Student: Which surface of the target, a putative quinol monooxygenase from Actinomycetes, does this nanobody cover?

Target sequence: MESPIVVVATIVPKKAAWDEVVSILNATQADVHSNESGCELYALHTDDECLVMVEKWTGRAELDQHFAAPPFNALGGLLEGKLAAEIEIKELRPVPAGSPTQGQL

Starting nanobody: EVQLVESGGGLVQPGGSLRLSCAASGRISGGMVMAWFRQAPGQEREFVAGIKVASGDTLYADSVRGRFTNSRDNSKNTLYLQMNSLRAEDTAVYYCAAKGLLSGPDMPDEGKYSYWGQGTLVTVSS

Here is the predicted structure of the unmutated complex.
Amino acid sequence: MESPIVVVATIVPKKAAWDEVVSILNATQADVHSNESGCELYALHTDDECLVMVEKWTGRAELDQHFAAPPFNALGGLLEGKLAAEIEIKELRPVPAGSPTQGQL
Amino acid sequence: EVQLVESGGGLVQPGGSLRLSCAASGRISGGMVMAWFRQAPGQEREFVAGIKVASGDTLYADSVRGRFTNSRDNSKNTLYLQMNSLRAEDTAVYYCAAKGLLSGPDMPDEGKYSYWGQGTLVTVSS
């Protein structure tokens, strides 16, 4: 039985590149949504200082397929020179509690 | 954070073989690149070999292509560098390094690597 994996990726664009980085990430979202069946969530968020991609994958194999996929591998080049900080990626497993719909993603 | 520790360095004759190991203390994400760099006395540090963790895709410096093999053991969280047909010019301190793939696609760019080991000395001498 696979355990889902949640990913939180923090992206800090340079101020002048903000709109361009958002556009690049939106295109990546579209590609992931259309082509990667193991993706249950790939959703961009912001607090106006940084961007955060919140993701859910059905299992380790599916997340590893994502890391090996052409859209992810192209992303580093598309973002080169446009970021103010290194992208932080945190991989998480749920710690379920309470309601099945409110206590985990 | 990831901590990297190299081992396996030593003295070897020209034409000999040596296998370096790089043990990681933390989990190495599929979204990472791991690499070996080396620095000979009086020289700039140079890229030797890199591997994309998830895909297994590898890149080698021209000077080592066909002689060195980069590989991973996921179960032991360990990167290996098998060095065959060693030459005197391979003498150097060898460093294990890691970065996120999203830090840039260029594996040889040492400035993009955030995690570094302390190095292990390889001496190729008769």

Tutor: It covers a helical patch bearing the target's Phe67 and Phe72, plus nearby loop and strand residues, including the acidic Glu80, Glu86 and Glu91. Numbering is sequential along each chain, not by an antibody scheme, and every edit is to the binder. All structures and binding changes here are computed predictions, unconfirmed by measurement.

Student: I need a binder at least as good as the start. Does Ser55Ala clear that bar?

Tutor: Yes, it is predicted to surpass it. This CDR2 residue rests against the target's Ala68 before and after, and a methyl group probably suits that nonpolar neighbour better than a hydroxyl. This design becomes the template, the best so far, on which further edits are made.

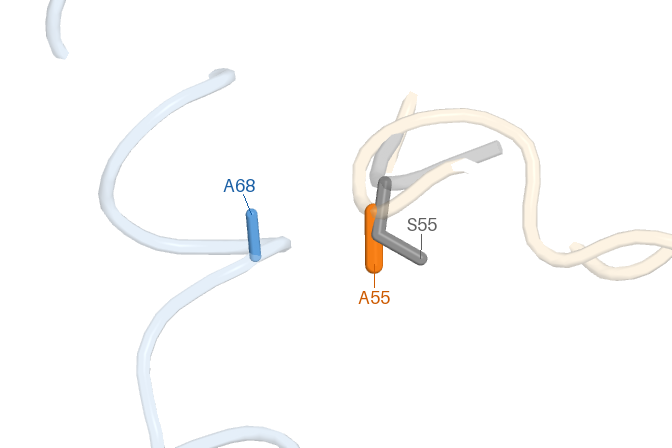
Ser55Ala beside the target's Ala68, with the old side chain gray, the new one orange and target residues blue. Here and below, any dashes link polar atoms that lie close in one sampled model; only those that persist from model to model count as bonds in the text.

Student: Is binding worse or better with Gly31Ser?

Tutor: Better, as modelled. In CDR1, glycine only grazes the target's Phe67 and Phe72, while serine sits against both, perhaps filling a small gap. The template now carries Ser55Ala/Gly31Ser.

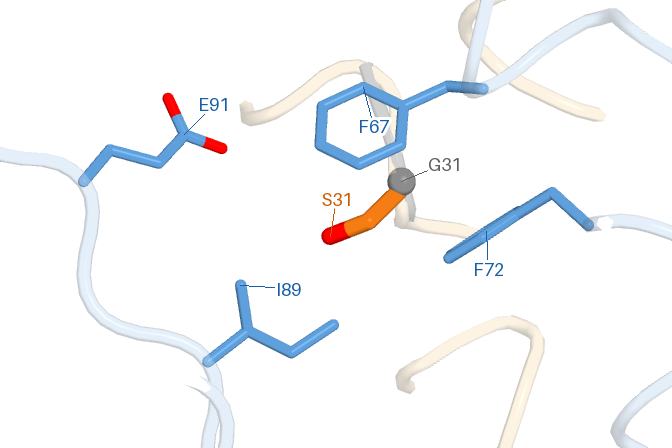
Gly31Ser with the target's Phe67 and Phe72.

Student: Is Ser31Met worth synthesizing for tighter binding?

Tutor: No, it is expected to bind far worse. Serine fits against the target's two phenylalanines, but methionine yields no reliable binding arrangement. It may simply be too long for the space.

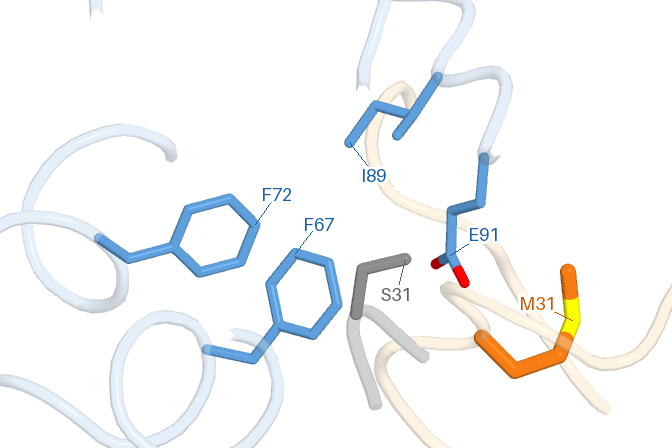
Ser31Met laid onto the template's pose, near the target's Phe67 and Phe72.

Student: What is the impact of Ser29Trp/Ser31Gly/Leu102Met?

Tutor: Predicted binding strength drops sharply, and the binder shifts. Position 29 trades its hydrogen bond to the target's Glu91 for contact with Phe67, Phe72 and Ile89, while Gly31 hardly reaches those rings. In CDR3, position 102 leaves the target's Phe72, Leu75 and Ile87 for Ala85 and Glu86. No single edit can be blamed.

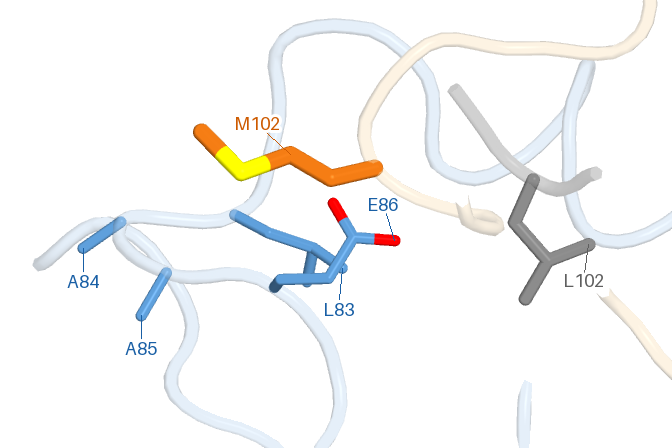
Leu102Met near the target's Ala85 and Glu86, with the old binder laid onto the new pose.

Student: Rate Leu102His as positive, negative or null for affinity.

Tutor: Strongly negative, by prediction. Of the target's Phe72, Leu75 and Ile87, histidine keeps only Ile87. A polar ring seems a poor substitute for leucine in this greasy patch.

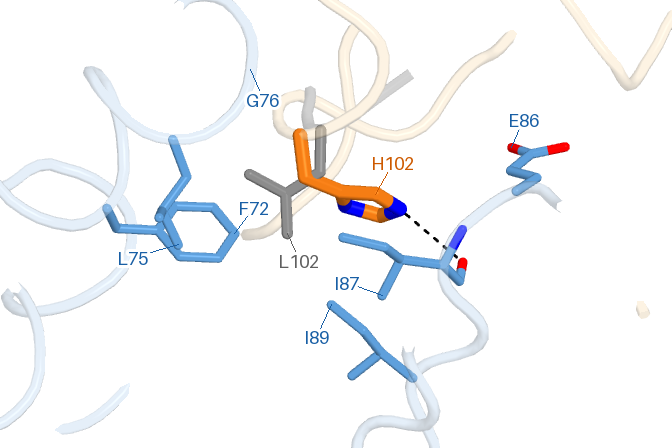
Leu102His with the target's Phe72, Leu75 and Ile87.

Student: Does Ala55Leu at least match the template?

Tutor: No, it is predicted to fall far short. Leucine reaches the target's Asp64 as well as Ala68, but the binder's Ala54 loses Ala68, and its Leu101 loses the target's Asn73. The extra bulk probably unsettles the fit.

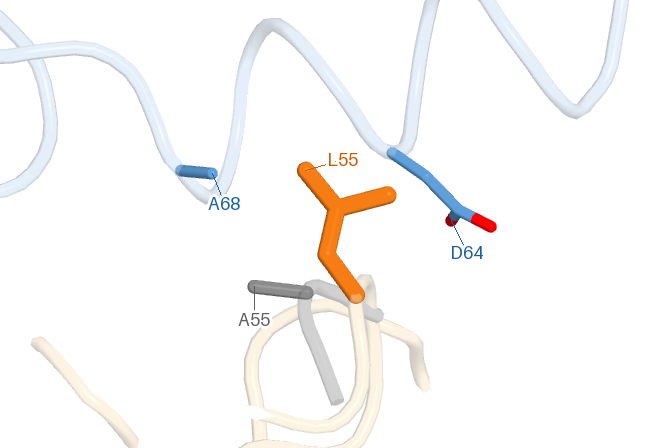
Ala55Leu near the target's Asp64 and Ala68, with the old binder laid onto the new pose.

Student: Worse or better with Gly30Ser?

Tutor: Much worse, in the prediction. Glycine skims the target's Asp64 and Phe67, and serine adds a hydrogen bond to Asp64, so the contacts don't explain the loss. CDR1 may need glycine's backbone freedom.

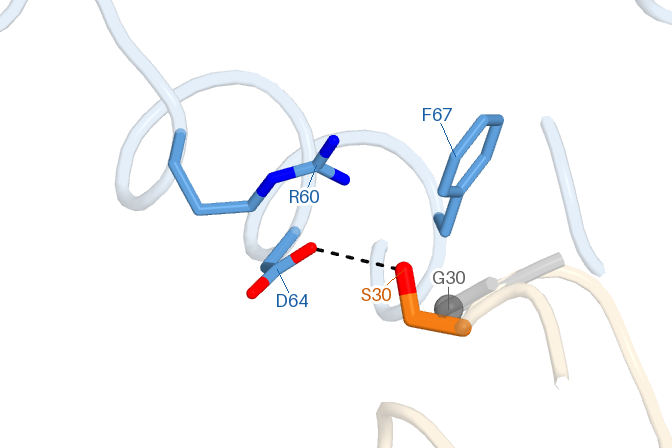
Gly30Ser with the target's Arg60, Asp64 and Phe67.

Student: Is Ser31Ala/Ala55Gly/Leu101Ile worth making?

Tutor: No, its computed binding is far weaker. Ala31 still meets both target phenylalanines, but Gly55 nearly loses the target's Ala68, and Ile101 keeps the target's Phe72 without Asn73. Their separate effects are unresolved.

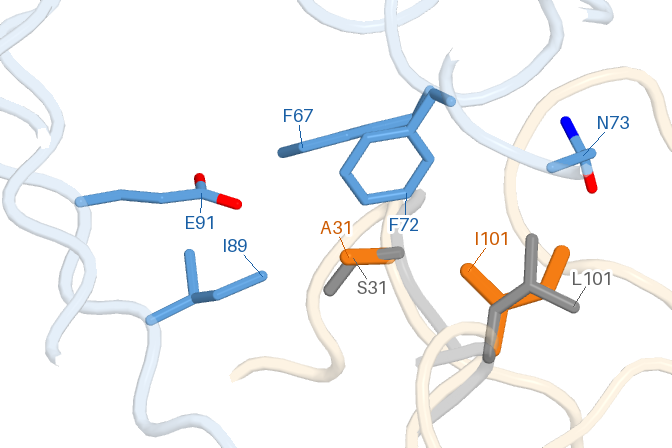
Ser31Ala/Leu101Ile with the target's Phe67, Phe72 and Asn73.

Student: How does Gly104Glu affect binding strength?

Tutor: It is predicted to decrease. This CDR3 glycine brushes the target's Gly76, whereas glutamate brings a negative charge near the target's Glu80, and the two probably repel.

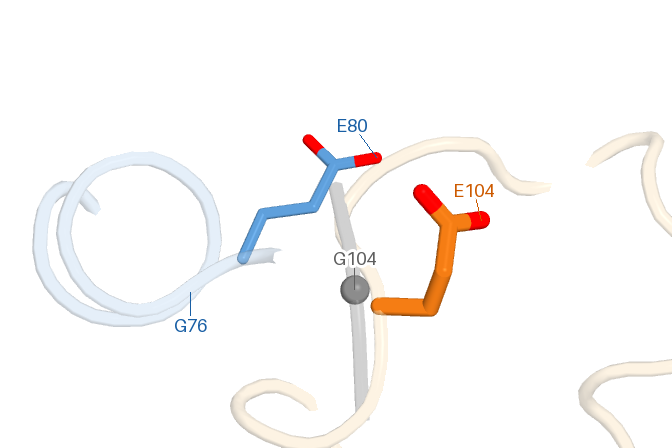
Gly104Glu with the target's Gly76 and Glu80.

Student: Positive, negative or null for Leu101Val?

Tutor: Null, the predictions suggest. Valine touches the target's Phe72 and Asn73 as leucine does, so a shorter hydrophobic side chain seems sufficient. The template keeps leucine.

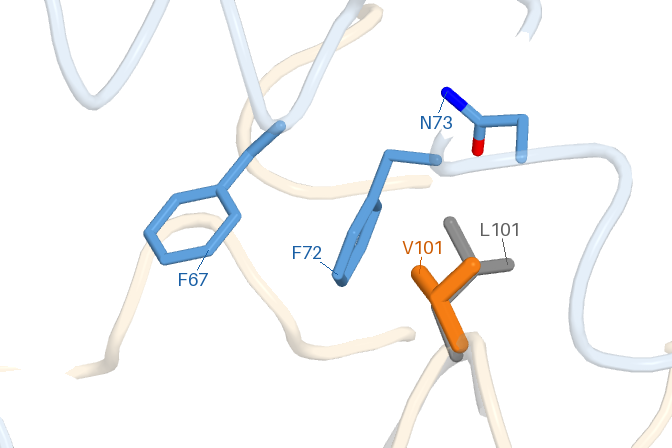
Leu101Val with the target's Phe72 and Asn73.

Student: Does Gly104Ser meet the template's standard?

Tutor: Yes, it roughly matches it in predicted binding. Glycine's faint touch on the target's Gly76 gives way to no lasting contact. A small neutral residue seems tolerated, though the template retains glycine.

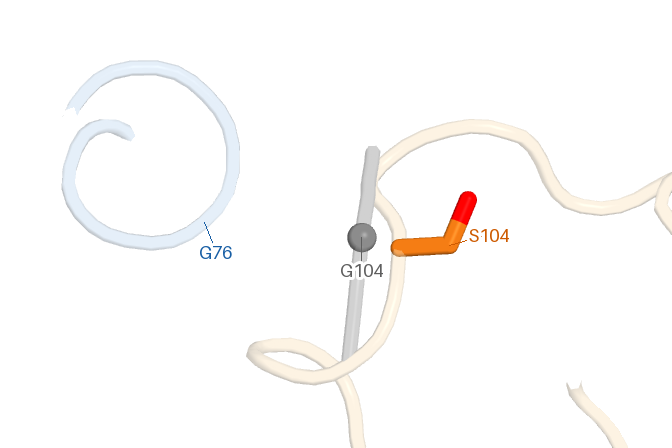
Gly104Ser with the target's Gly76.

Student: Is binding worse or better with Gly30Pro?

Tutor: Far worse, as computed. Proline leans on the target's Phe67, which glycine only skims, but the binder's Ser29 loses its hydrogen bond to the target's Glu91. Like serine here, proline may disfavor a backbone shape that glycine allows.

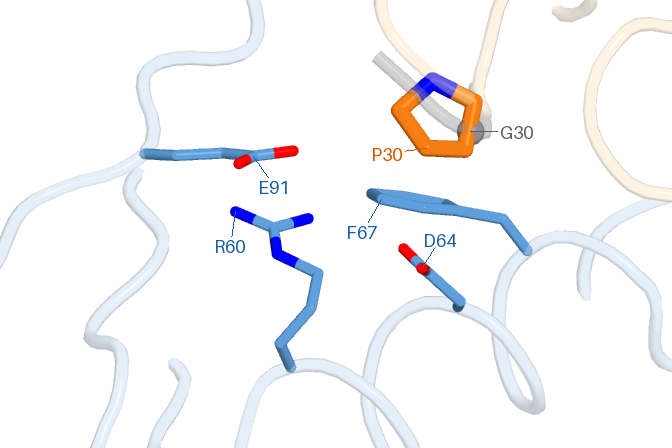
Gly30Pro with the target's Phe67 and Glu91.

Student: Would Ala55Val/Leu102Ser/Pro105Ile be worth synthesizing?

Tutor: No, much weaker binding is expected. Val55 keeps the target's Ala68, and position 105 extends from the target's Gly77 to Gly76 too. Ser102, however, gives up the target's Phe72 and Leu75, lying against Glu86 and Ile87, and the binder's Lys52 loses its hydrogen bond to the target's Asn73. The lost hydrophobic contact echoes Leu102His, but isn't isolated here.

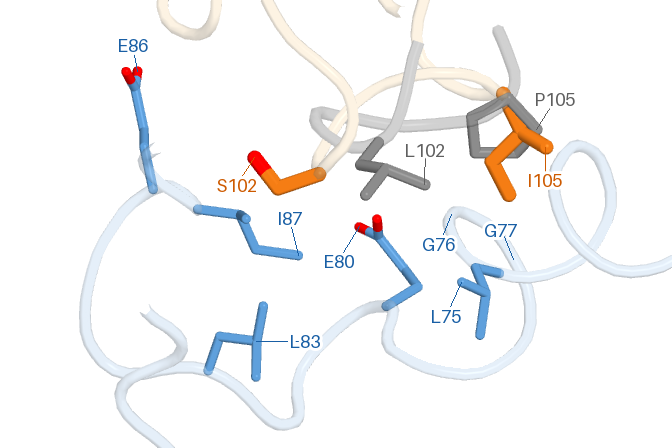
Leu102Ser/Pro105Ile with the target's Leu75, Gly76, Gly77, Glu86 and Ile87.

Student: Identify the impact of Ser31Asn/Lys52Arg/Ser103Phe.

Tutor: Modelled binding strength falls steeply. Asn31 adds the target's Ile89 to the two phenylalanines, Arg52 preserves the bond to the target's Asn73, and Phe103 lies more fully on the target's Glu86. Meanwhile the binder's Leu101 and Pro105 lose the target's Asn73 and Gly77, respectively. Together, the larger side chains may crowd the interface.

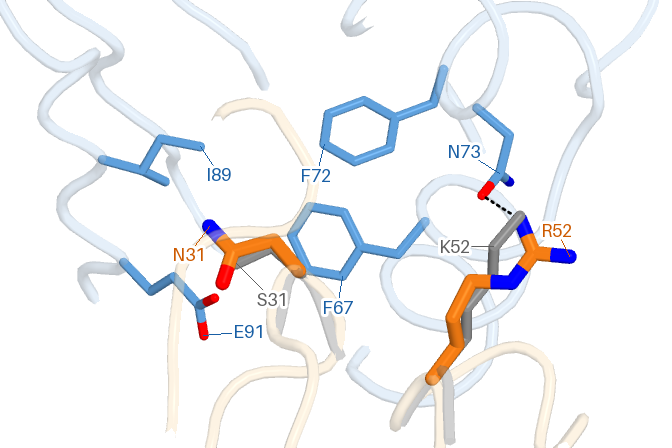
Ser31Asn/Lys52Arg with the target's Phe67, Phe72, Asn73 and Ile89.

Student: How would you rate Ser29Ala for affinity?

Tutor: Negative, by prediction. Without the hydroxyl, this CDR1 residue loses its hydrogen bond to the target's Glu91 and scarcely reaches it, which suggests that the bond matters.

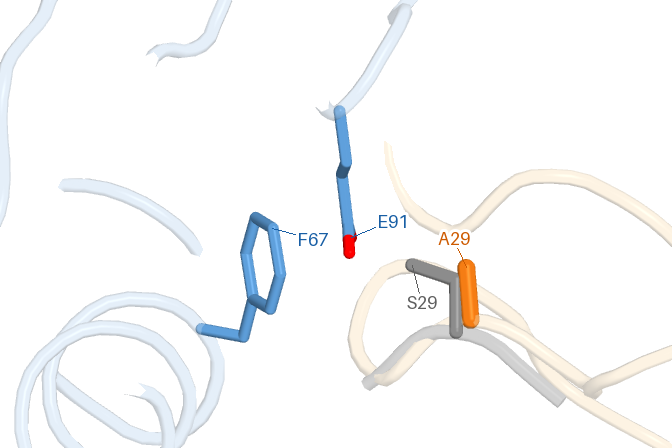
Ser29Ala with the target's Phe67 and Glu91.

Student: Is Gly100Ser/Asp106Asn/Ser114Lys at least as good as the template?

Tutor: Yes, and it is predicted to surpass it. Where Ser114 only grazes the target's Glu86, lysine forms a salt bridge. The binder's Leu102 also gains the target's Ile89, although Leu101 loses the target's Asn73. Positions 100 and 106 make no stable contact before or after. A more positive CDR3 plausibly suits this acidic area, but no edit earns the credit alone. All three join the template.

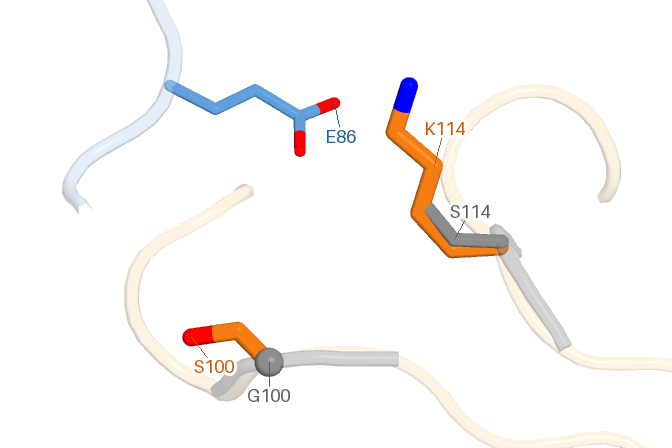
Gly100Ser/Ser114Lys with the target's Glu86.

Student: On this template, is Gly30Pro worse or better?

Tutor: Again far worse in predicted binding. Proline settles on the target's Phe67, while the binder's Ser29 loses its bond to the target's Glu91 and its Arg27 comes off the target's Arg60. The altered CDR3 doesn't appear to compensate.

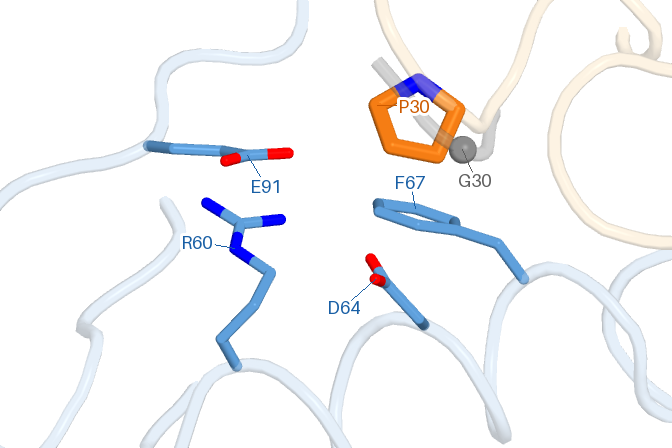
Gly30Pro with the target's Arg60, Phe67 and Glu91.

Student: Is Leu101Ile alone worth making for tighter binding?

Tutor: Probably not, as computed binding looks unchanged. Isoleucine keeps the target's Phe72 and regains Asn73 without evident benefit, so leucine stays.

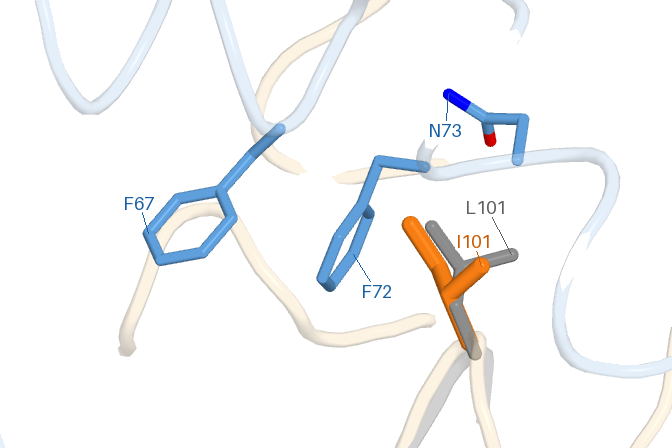
Leu101Ile with the target's Phe72 and Asn73.

Student: What does Arg27Phe/Ala55Val/Pro105Thr do to binding strength?

Tutor: It is expected to decrease. Phe27 removes a like charge near the target's Arg60, but replaces a salt bridge to the target's Glu91 with simple contact. Val55 keeps the target's Ala68, and position 105 moves from the target's Gly77 to Asn73, which loses its hydrogen bond from the binder's Lys52. Any of these edits could contribute.

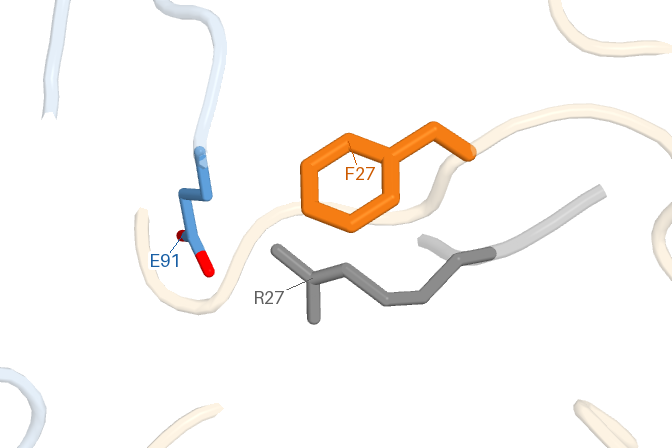
Arg27Phe near the target's Glu91, with the old binder laid onto the new pose.

Student: Which design is best overall?

Tutor: The one carrying Gly31Ser/Ser55Ala/Gly100Ser/Asp106Asn/Ser114Lys. It is predicted to bind far better than the start, with a confidently modelled interface.

Its sequence: EVQLVESGGGLVQPGGSLRLSCAASGRISGSMVMAWFRQAPGQEREFVAGIKVAAGDTLYADSVRGRFTNSRDNSKNTLYLQMNSLRAEDTAVYYCAAKSLLSGPNMPDEGKYKYWGQGTLVTVSS

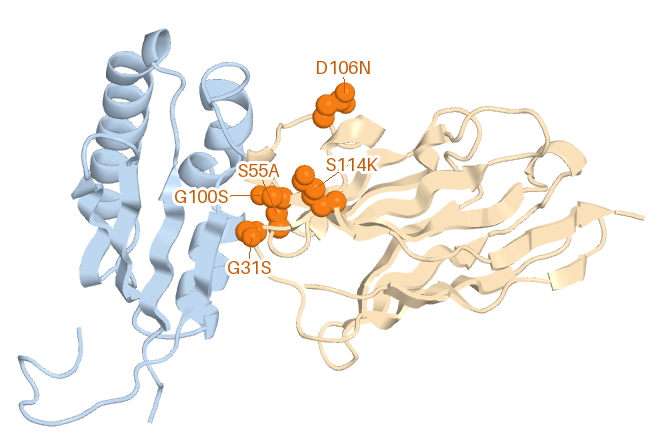
The final complex, with the target pale blue, the binder pale orange and side chains that differ from the start as orange spheres.

Student: What does this target want from a binder?

Tutor: The predictions favor small residues against the helical patch: flexible Gly30, Ser31 on the target's Phe67 and Phe72, and Ala55 on its Ala68. They favor hydrophobic Leu102 among the target's Phe72, Leu75, Ile87 and Ile89, while binder position 101 accepts leucine, valine or isoleucine.

Around that core they favor polar partners, most clearly Ser29 for the target's Glu91. The binder's Arg27, Lys52 and Lys114 pair with the target's Glu91, Asn73 and Glu86, respectively, though none is edited alone. In the binder, the predictions advise against bulk at 31 or 55, replacing Gly30, a polar residue at 102, and a negative charge at 104.